Designing a nanobody against thioredoxin

The target is a thioredoxin from Alkalihalobacillus, and the site is a patch of helix, strand and loop that mixes acidic and hydrophobic side chains. Every structure and binding verdict here comes from prediction rather than measurement.

Target sequence: MSKIQEIQTLKQWEEIYMKSAERKAIILKYNEHCVICQRAYSEFEKFFSQYDKENVDVYIIDVVRSKPVSKQVANDLEVTHQSPQLIIMKDFDSVWCDNHQSIELKNIQAGSRKIS

Starting nanobody: QVQLQESGGGLVQAGGSLRLSCAASGSTSNIIDMGWYRQAPGKEREFVATIISDGRIYYADSVKGRFTISRDNAKNTVYLQMNSLKPEDTAVYYCAVKVRIGRSPFDKYKYWGQGTQVTVSS

Predicted structure:
């Protein structure tokens, strides 16, 4: 399992989006100063520590520091921006989306089965 | 309900060129993207190129600089110009089209053509 990677630039996002034809991605949008986001991030880390799948990359986006990336993701995947938001991407498309308090370990695990 | 008709495959010598075409018909009013994939014998299907509705184009690294994807929106047809062909490009090439049939992000459906054989001899 690779480590969690932060998407900070549009160039990084373009590369990740292009690779989605070959690799799946799990992406958490968050704001570190938001209590709900901090809880979502904790649940996301629990998931990642237990997750062992080939061909799936795991990412975070700071929606404040990397706002242009967050906007581009919403446009490309046609998923209305929320924070926190967990998106699972396959083949240029969102196949799972959870927002706010729904971002919990059990729900992330359920969504990850959409890309097994 | 989308039907895809691929054409343009065949046998060509290494270094040569081929142009693939794929015409989409049926429920094509909301095409989101059109693209090409390929599958060599004994291997998994792999991504080749796609063009999305806003005009952005993506290529797999293995074909970048040699292949060019384009589309004719009036005909709902996507093309793959394949130049500087190599024996490792030998595969069945599949057209794929994603369409929206609804308003939600999950009302997108992917359709596949029957495939066209490309064989590159050395």
């Amino acid at each position: 399992m690779s480590k969690i990677q932060e998407i900070q630039t549009l160039k990084q996002w373009e590369e990740i989006y292009m690779k989605s034809a070959e690799r799946k991605a799990i992406i958490l949008k968050y704001n570190e100063h938001c209590v709900i986001c901090q809880r979502a991030y904790s649940e996301f880390e629990k998931f990642f520590s237990q997750y062992d799948k080939e061909n799936v990359d795991v990412y975070i986006i700071d929606v404040v520091r990397s706002k242009p990336v967050s906007k581009q993701v919403a446009n490309d995947l046609e998923v209305t921006h929320q924070s926190p938001q967990l998106i699972i991407m396959k083949d240029f498309d969102s196949v799972w989306c959870d927002n706010h308090q729904s971002i919990e370990l059990k729900n992330i695990q359920a969504g990850s089965r959409k890309i097994s | 309900q989308v039907q895809l008709q691929e054409s343009g495959g065949g046998l060509v010598q290494a270094g040569g060129s081929l142009r693939l075409s794929c015409a989409a018909s049926g429920s094509t009013s909301n095409i989101i993207d059109m693209g090409w994939y390929r599958q060599a014998p004994g291997k998994e299907r792999e991504f080749v190129a796609t063009i999305i509705s806003d005009g952005r184009i993506y290529y797999a690294d293995s074909v970048k600089g040699r292949f060019t994807i384009s589309r004719d929106n009036a005909k709902n047809t996507v093309y793959l110009q394949m130049n500087s062909l190599k024996p490792e490009d030998t595969a069945v090439y599949y057209c794929a089209v994603k369409v929206r049939i609804g308003r939600s992000p999950f009302d997108k459906y992917k359709y596949w053509g029957q495939g066209t054989q490309v064989t590159v001899s050395s």

Residues are numbered sequentially along each chain, not by an antibody scheme. The binder's CDR2 loop initially meets target Glu14, Met18, Asp76 and Phe92, while its CDR3 loop faces target Glu78, Asp91 and Asp93. Each round makes swaps in the incumbent, the best binder so far, and is judged against it.

1. With threonine 50 to histidine, arginine 56 to methionine, tyrosine 58 to tryptophan and proline 105 to arginine, would you expect stronger or weaker binding? Much weaker, with no reliable pose predicted. Methionine cannot keep binder Arg56's salt bridges to target Glu14 and Asp76, and larger rings may crowd target Phe92 and Met18.

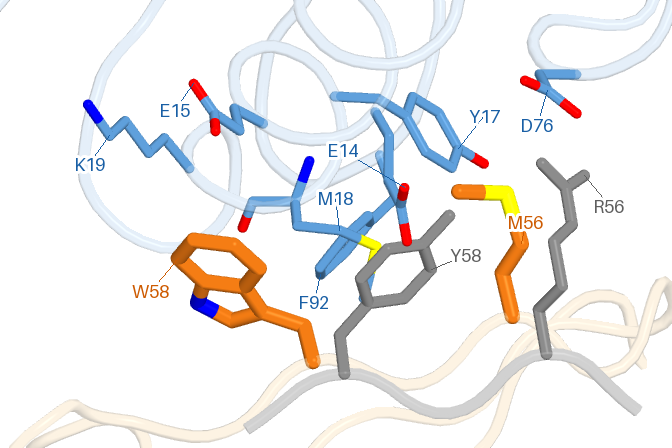
Tyrosine 58 to tryptophan and arginine 56 to methionine near target Glu14, Met18 and Asp76, with old side chains gray, new ones orange and target residues blue. Dashes in these pictures mark polar contacts in a single prediction; a bond that most other predictions lack is treated as absent in the text.

2. True or false: threonine 50 to arginine, arginine 56 to asparagine, lysine 98 to alanine and phenylalanine 106 to tyrosine together favor binding? False; they are predicted to disfavor it heavily, leaving the placement uncertain. Besides Arg56, the binder loses Lys98, which pairs with target Asp93 and hydrogen-bonds to the Asp91 backbone.

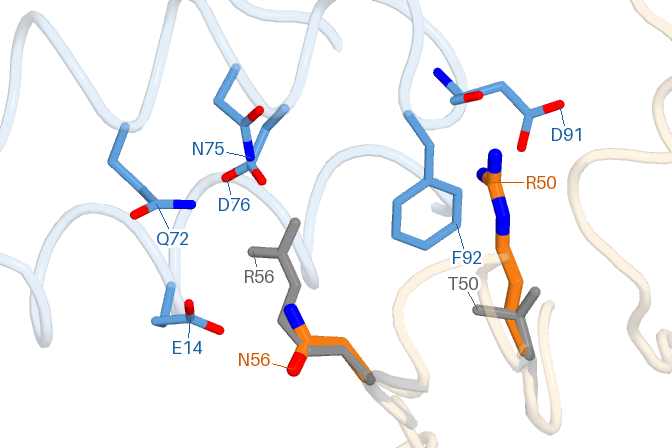
Threonine 50 to arginine and arginine 56 to asparagine, overlaid on the earlier pose near target Glu14, Asp76 and Phe92.

3. How does arginine 56 to serine affect recognition of the target? Predicted recognition suffers badly, and no convincing complex forms. This lone swap shows that binder Arg56 matters, probably because its long, positive side chain spans target Glu14 and Asp76, which short, neutral serine cannot do.

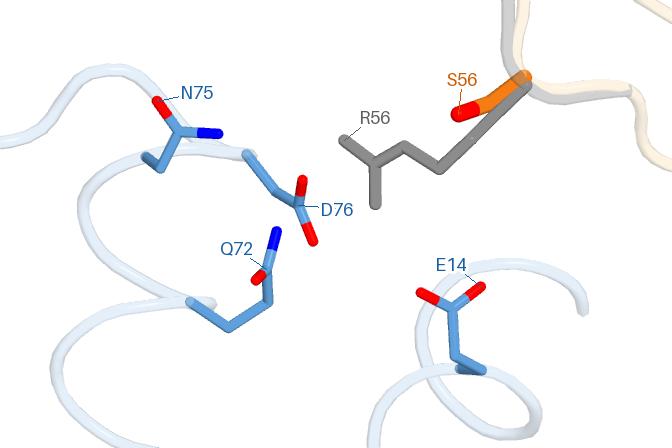
Arginine 56 to serine, overlaid on the earlier pose near target Glu14 and Asp76.

4. Do arginine 56 to lysine, tyrosine 58 to aspartate, arginine 100 to methionine and phenylalanine 106 to tryptophan make a weaker or stronger partner? A far weaker one, by prediction, without a dependable pose. Position 56 stays positive, but an acid replaces the ring against target Met18, and the salt bridge to target Glu78 is sacrificed.

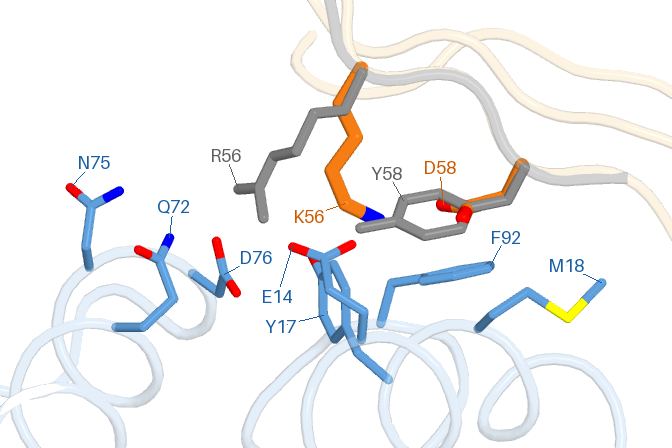
Tyrosine 58 to aspartate and arginine 56 to lysine, overlaid on the earlier pose near target Glu14, Met18 and Asp76.

5. Given tyrosine 58 to lysine and proline 105 to isoleucine, would you call the binder stronger or weaker? Far weaker in the model, which cannot place it confidently. Lysine's charge may suit target Met18 poorly, though losing the rigid proline beside target Glu78 could also unsettle CDR3.

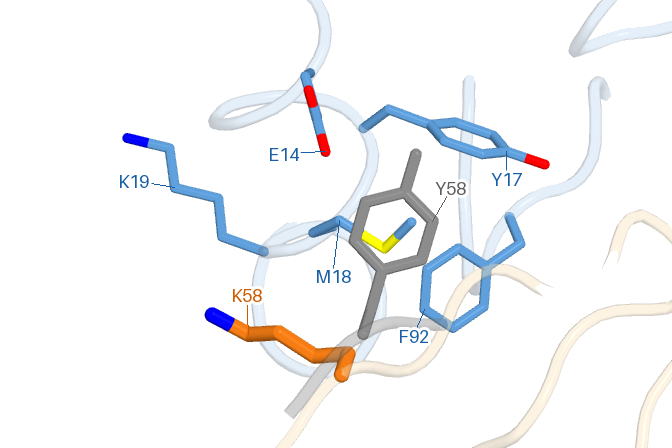
Tyrosine 58 to lysine near target Tyr17, Met18 and Phe92.

6. True or false: threonine 50 to valine, tyrosine 58 to phenylalanine, arginine 100 to leucine and phenylalanine 106 to methionine favor binding? False; predicted binding is about unchanged, so the incumbent stays. Binder Val50 still rests on target Phe92, and binder Phe58 extends its packing from target Met18 to Tyr17 and Phe92. Position 100 loses its salt bridge to target Glu78, perhaps offsetting that gain.

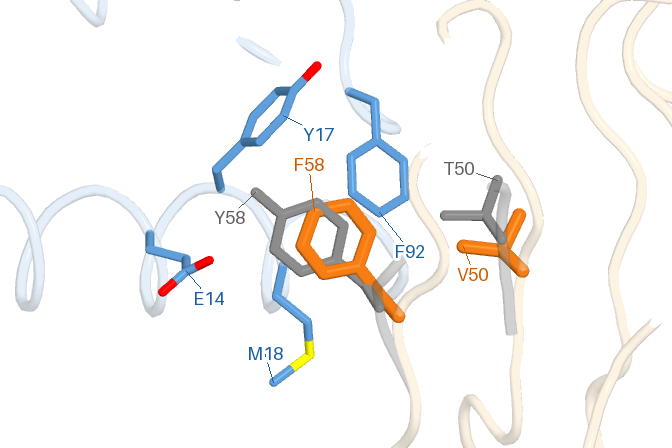
Tyrosine 58 to phenylalanine and threonine 50 to valine near target Tyr17, Met18 and Phe92.

7. What do arginine 56 to tyrosine, tyrosine 58 to glutamate, arginine 100 to serine and proline 105 to alanine do to recognition? It is predicted to fall sharply, with no trustworthy pose. Removing both arginines and adding an acid plausibly mismatches the negative charges of target Glu14, Asp76 and Glu78.

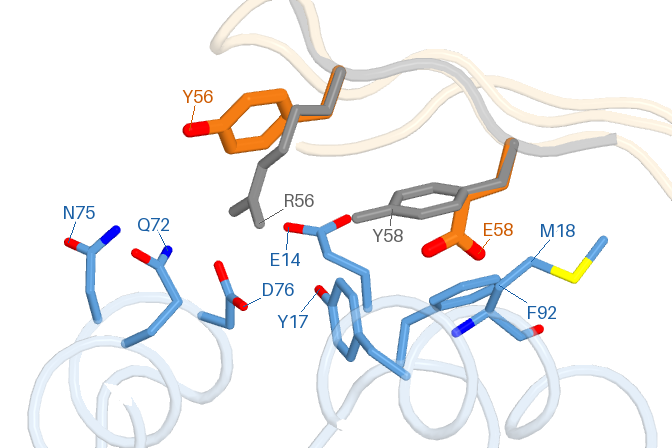
Tyrosine 58 to glutamate and arginine 56 to tyrosine, overlaid on the earlier pose near target Glu14, Met18 and Asp76.

8. Is the tyrosine 58 to proline variant a weaker or stronger partner? Much stronger, the prediction says, and it becomes the incumbent. Proline keeps the contact with target Met18 and adds Phe92. Elsewhere, binder Asp61 gains a salt bridge to target Lys19, and binder Phe106 settles against target Ser94 and Trp96. Phenylalanine at 58 also reaches target Phe92 in round 6, so proline's advantage may be a compact, rigid ring that lets the whole binder seat better.

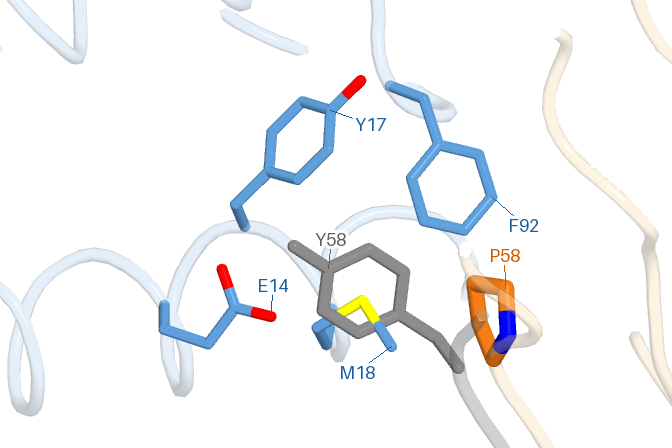
Tyrosine 58 to proline near target Met18 and Phe92.

9. After arginine 56 to tyrosine and lysine 110 to serine, would you expect stronger or weaker binding? Much weaker, with the predicted pose in doubt. Binder Arg56 now packs against target Tyr17 and Met18 besides pairing with Glu14 and Asp76; tyrosine might supply packing, but no charge. Serine also forfeits the salt bridge to target Asp91.

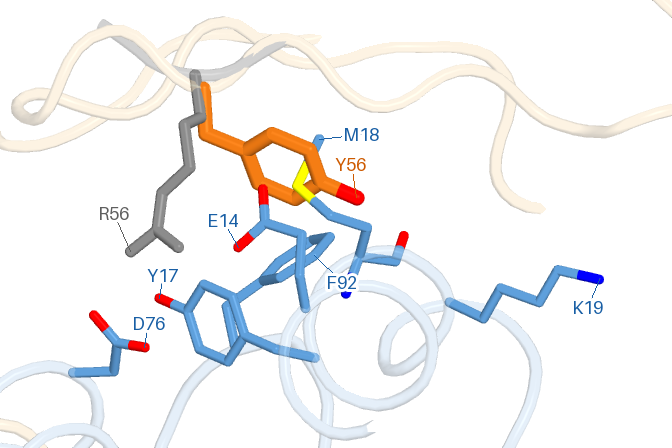
Arginine 56 to tyrosine, overlaid on the earlier pose near target Glu14, Tyr17 and Asp76.

10. True or false: isoleucine 32 to threonine and serine 53 to lysine favor binding? True, according to the prediction, and both swaps carry forward. Neither old residue touches the target steadily, nor does the new threonine in CDR1. Binder Lys53, however, forms a salt bridge with target Asp93, packs against Glu78, and hydrogen-bonds to Tyr17 and the backbones of Asp76 and Phe92. It is the likelier contributor, although it is not tested alone.

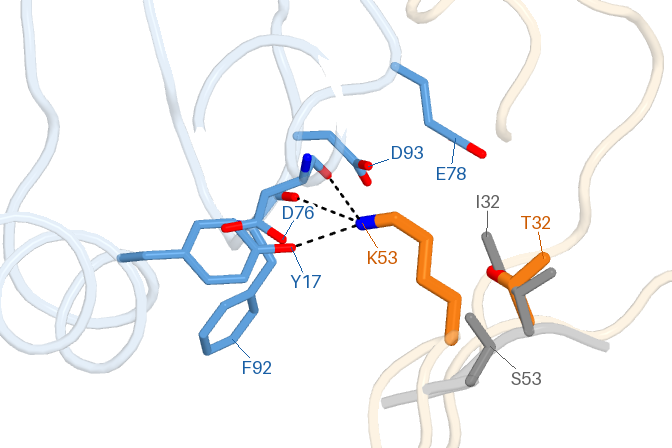
Serine 53 to lysine and isoleucine 32 to threonine, with target Tyr17, Asp76, Glu78, Phe92 and Asp93.

11. How does recognition respond to isoleucine 52 to proline and arginine 56 to tryptophan? It drops steeply in the model, and no clear pose emerges. Binder Ile52 lies against target Tyr17 and Phe92, and proline may disturb that packing or bend CDR2. Tryptophan offers target Glu14 and Asp76 no countercharge.

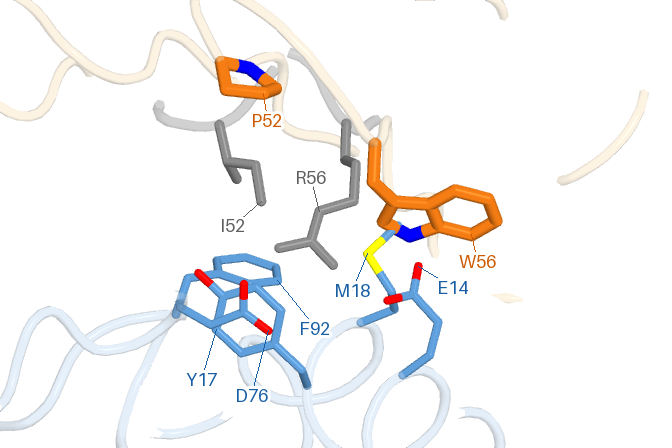
Arginine 56 to tryptophan and isoleucine 52 to proline, overlaid on the earlier pose near target Tyr17, Asp76 and Phe92.

12. Do threonine 50 to histidine, lysine 53 to leucine, proline 58 to glutamate and lysine 108 to serine give a weaker or stronger partner? A much weaker one is predicted, its placement unresolved. Both lysines pair with target Asp93, and Lys108 also with Glu78. Leucine cannot make lysine's side-chain hydrogen bonds, and glutamate probably suits target Met18 and Phe92 poorly.

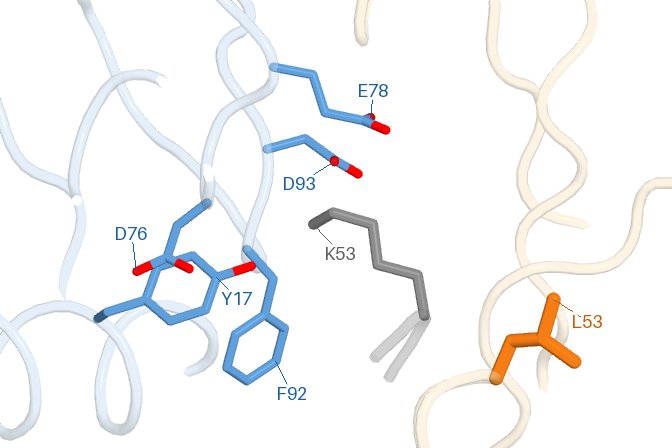
Lysine 53 to leucine, overlaid on the earlier pose near target Tyr17, Glu78 and Asp93.

13. With arginine 56 to lysine and arginine 100 to tryptophan, would you call the result stronger or weaker? Far weaker, as modelled, and the pose shifts. Binder Lys56 holds target Asp76 but loses Glu14, Tyr17 and Met18. Tryptophan drops the link to target Glu78, and binder Lys53 loses its hydrogen bonds. Since round 6 tolerates losing binder Arg100, suspicion falls on position 56, where charge alone seems insufficient.

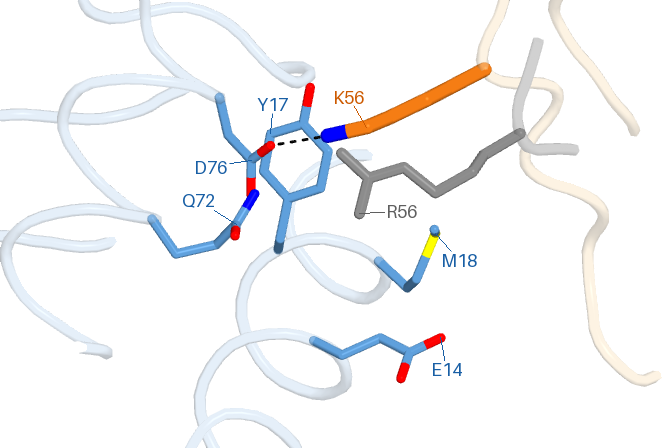
Arginine 56 to lysine near target Glu14, Tyr17, Met18 and Asp76.

14. True or false: phenylalanine 106 to leucine and lysine 110 to glycine favor binding? False; computed binding is essentially unaffected, and the incumbent remains. Phenylalanine covers target Ser94, Val95 and Trp96, whereas leucine only grazes Ser94. Binder positions 110 and 98 both lose salt bridges to target Asp91. These contacts appear dispensable here.

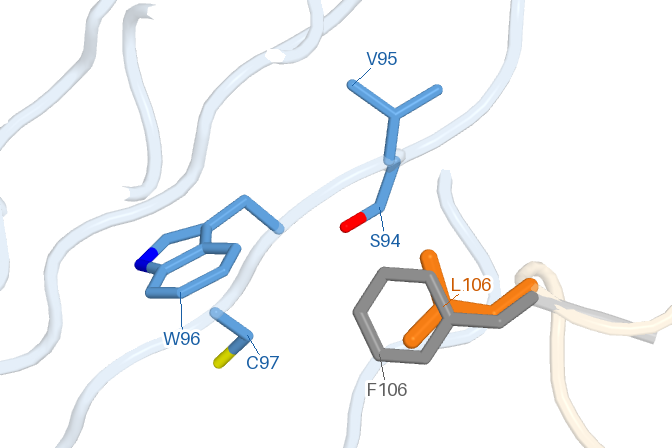
Phenylalanine 106 to leucine near target Ser94, Val95 and Trp96.

15. What happens to recognition with threonine 50 to leucine, aspartate 54 to tyrosine, arginine 56 to glycine and phenylalanine 106 to isoleucine? It suffers greatly in the prediction, which finds no secure pose. Removing binder Asp54 should ease repulsion from target Asp76, but glycine discards every side-chain contact of binder Arg56, probably the greater effect.

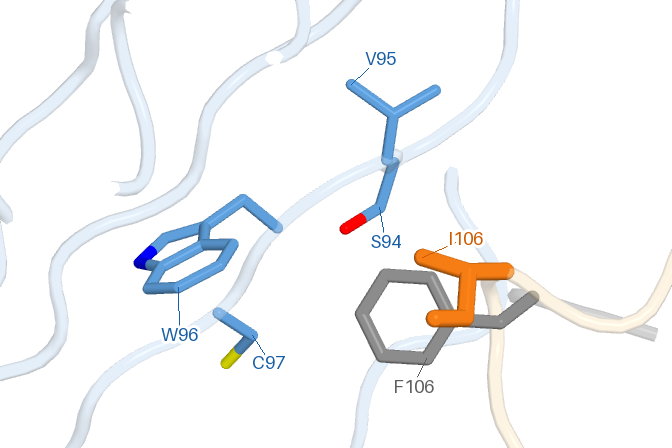
Phenylalanine 106 to isoleucine near target Ser94, Val95 and Trp96.

16. Do threonine 50 to valine, isoleucine 101 to threonine, arginine 103 to aspartate and tyrosine 109 to glutamate make a weaker or stronger partner? Stronger, by prediction, and all four join the incumbent. Valine packs against target Phe92 as threonine does, with a methyl replacing the hydroxyl. The three CDR3 positions make no lasting target contact before or after, so the contacts do not explain the gain.

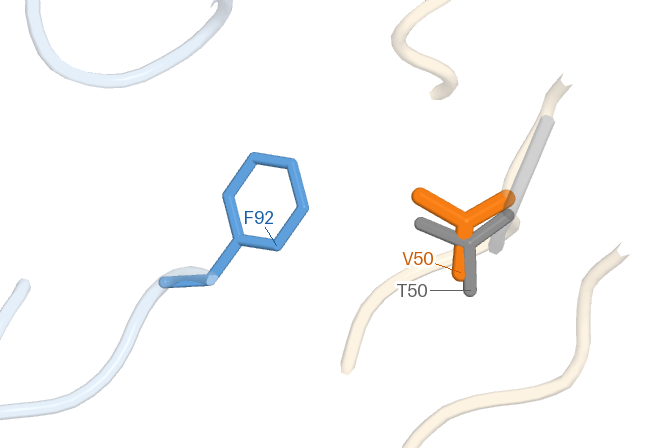
Threonine 50 to valine beside target Phe92.

17. Given arginine 56 to glycine, lysine 98 to leucine, phenylalanine 106 to valine and lysine 108 to phenylalanine, would you expect stronger or weaker binding? Much weaker, with no credible pose computed. The swaps strip away positive partners for target Glu14, Asp76, Glu78, Asp91 and Asp93, and hydrophobic replacements cannot balance those acids.

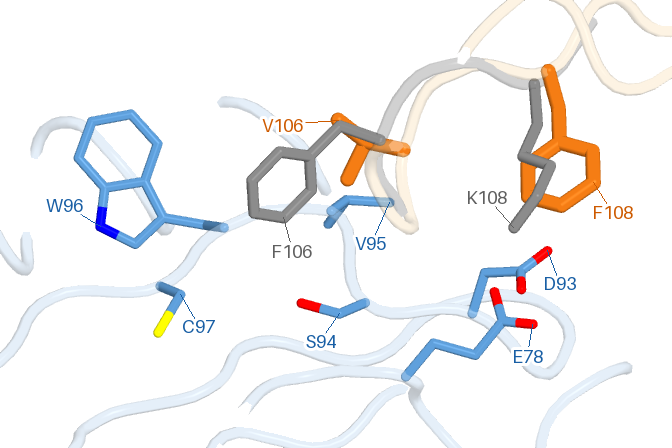
Phenylalanine 106 to valine and lysine 108 to phenylalanine, overlaid on the earlier pose near target Glu78, Asp93 and Trp96.

18. True or false: valine 50 to threonine, lysine 53 to arginine, proline 58 to tyrosine and phenylalanine 106 to leucine favor binding? False; they are predicted to disfavor it. Binder Arg53 keeps lysine's contacts and adds a salt bridge to target Glu78, and binder Tyr58 hydrogen-bonds to target Glu14. However, binder Leu106 misses target Trp96, binder Arg56 leaves target Met18, and binder Asp61 loses target Lys19. Undoing round 8 is a plausible cause, though not isolated here.

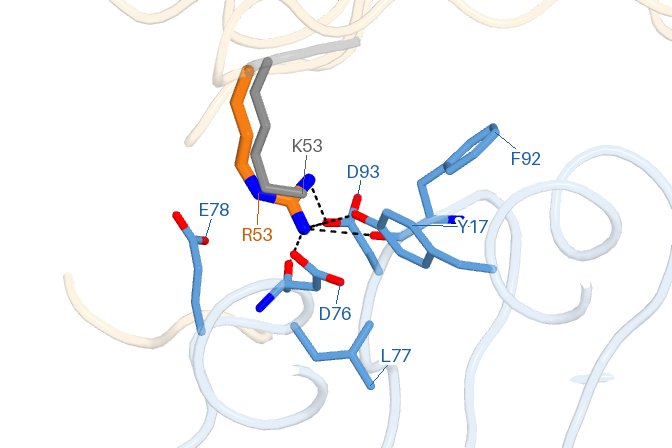
Lysine 53 to arginine near target Tyr17, Glu78 and Asp93.

The best design is the one from round 16, which accumulates the swaps of rounds 8, 10 and 16. It has a confidently modelled interface and is predicted to bind far better than the start.

Final nanobody: QVQLQESGGGLVQAGGSLRLSCAASGSTSNITDMGWYRQAPGKEREFVAVIIKDGRIPYADSVKGRFTISRDNAKNTVYLQMNSLKPEDTAVYYCAVKVRTGDSPFDKEKYWGQGTQVTVSS

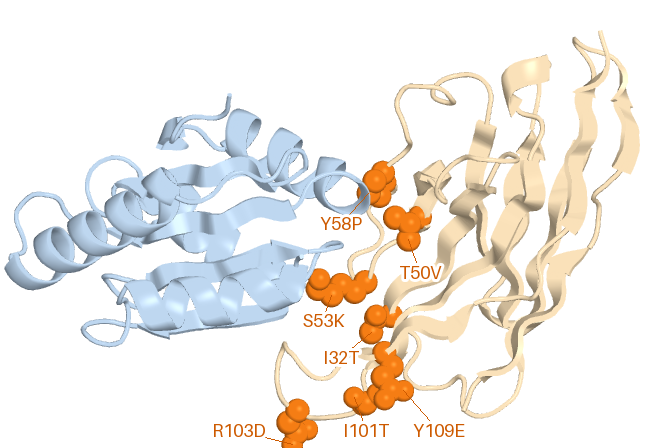
The final complex, with the target pale blue, the binder pale orange and side chains that differ from the start as orange spheres.

For this target, the predictions favor long, positive side chains at the acids and compact, nonpolar ones at the hydrophobic patch. Binder Arg56 spans target Glu14 and Asp76, and every variant replacing it fares far worse, even with lysine. Binder Lys53 supplies hydrogen bonds and joins Lys98 and Lys108 around target Asp93. Against target Tyr17, Met18 and Phe92, the favored binder residues are proline at 58, isoleucine at 52, and valine or threonine at 50. Binder positions 100, 106 and 110 look more forgiving. The predictions argue against removing Arg56 or stripping the central lysines and, less certainly because those swaps come in groups, against charge at 58 or bulk at 50.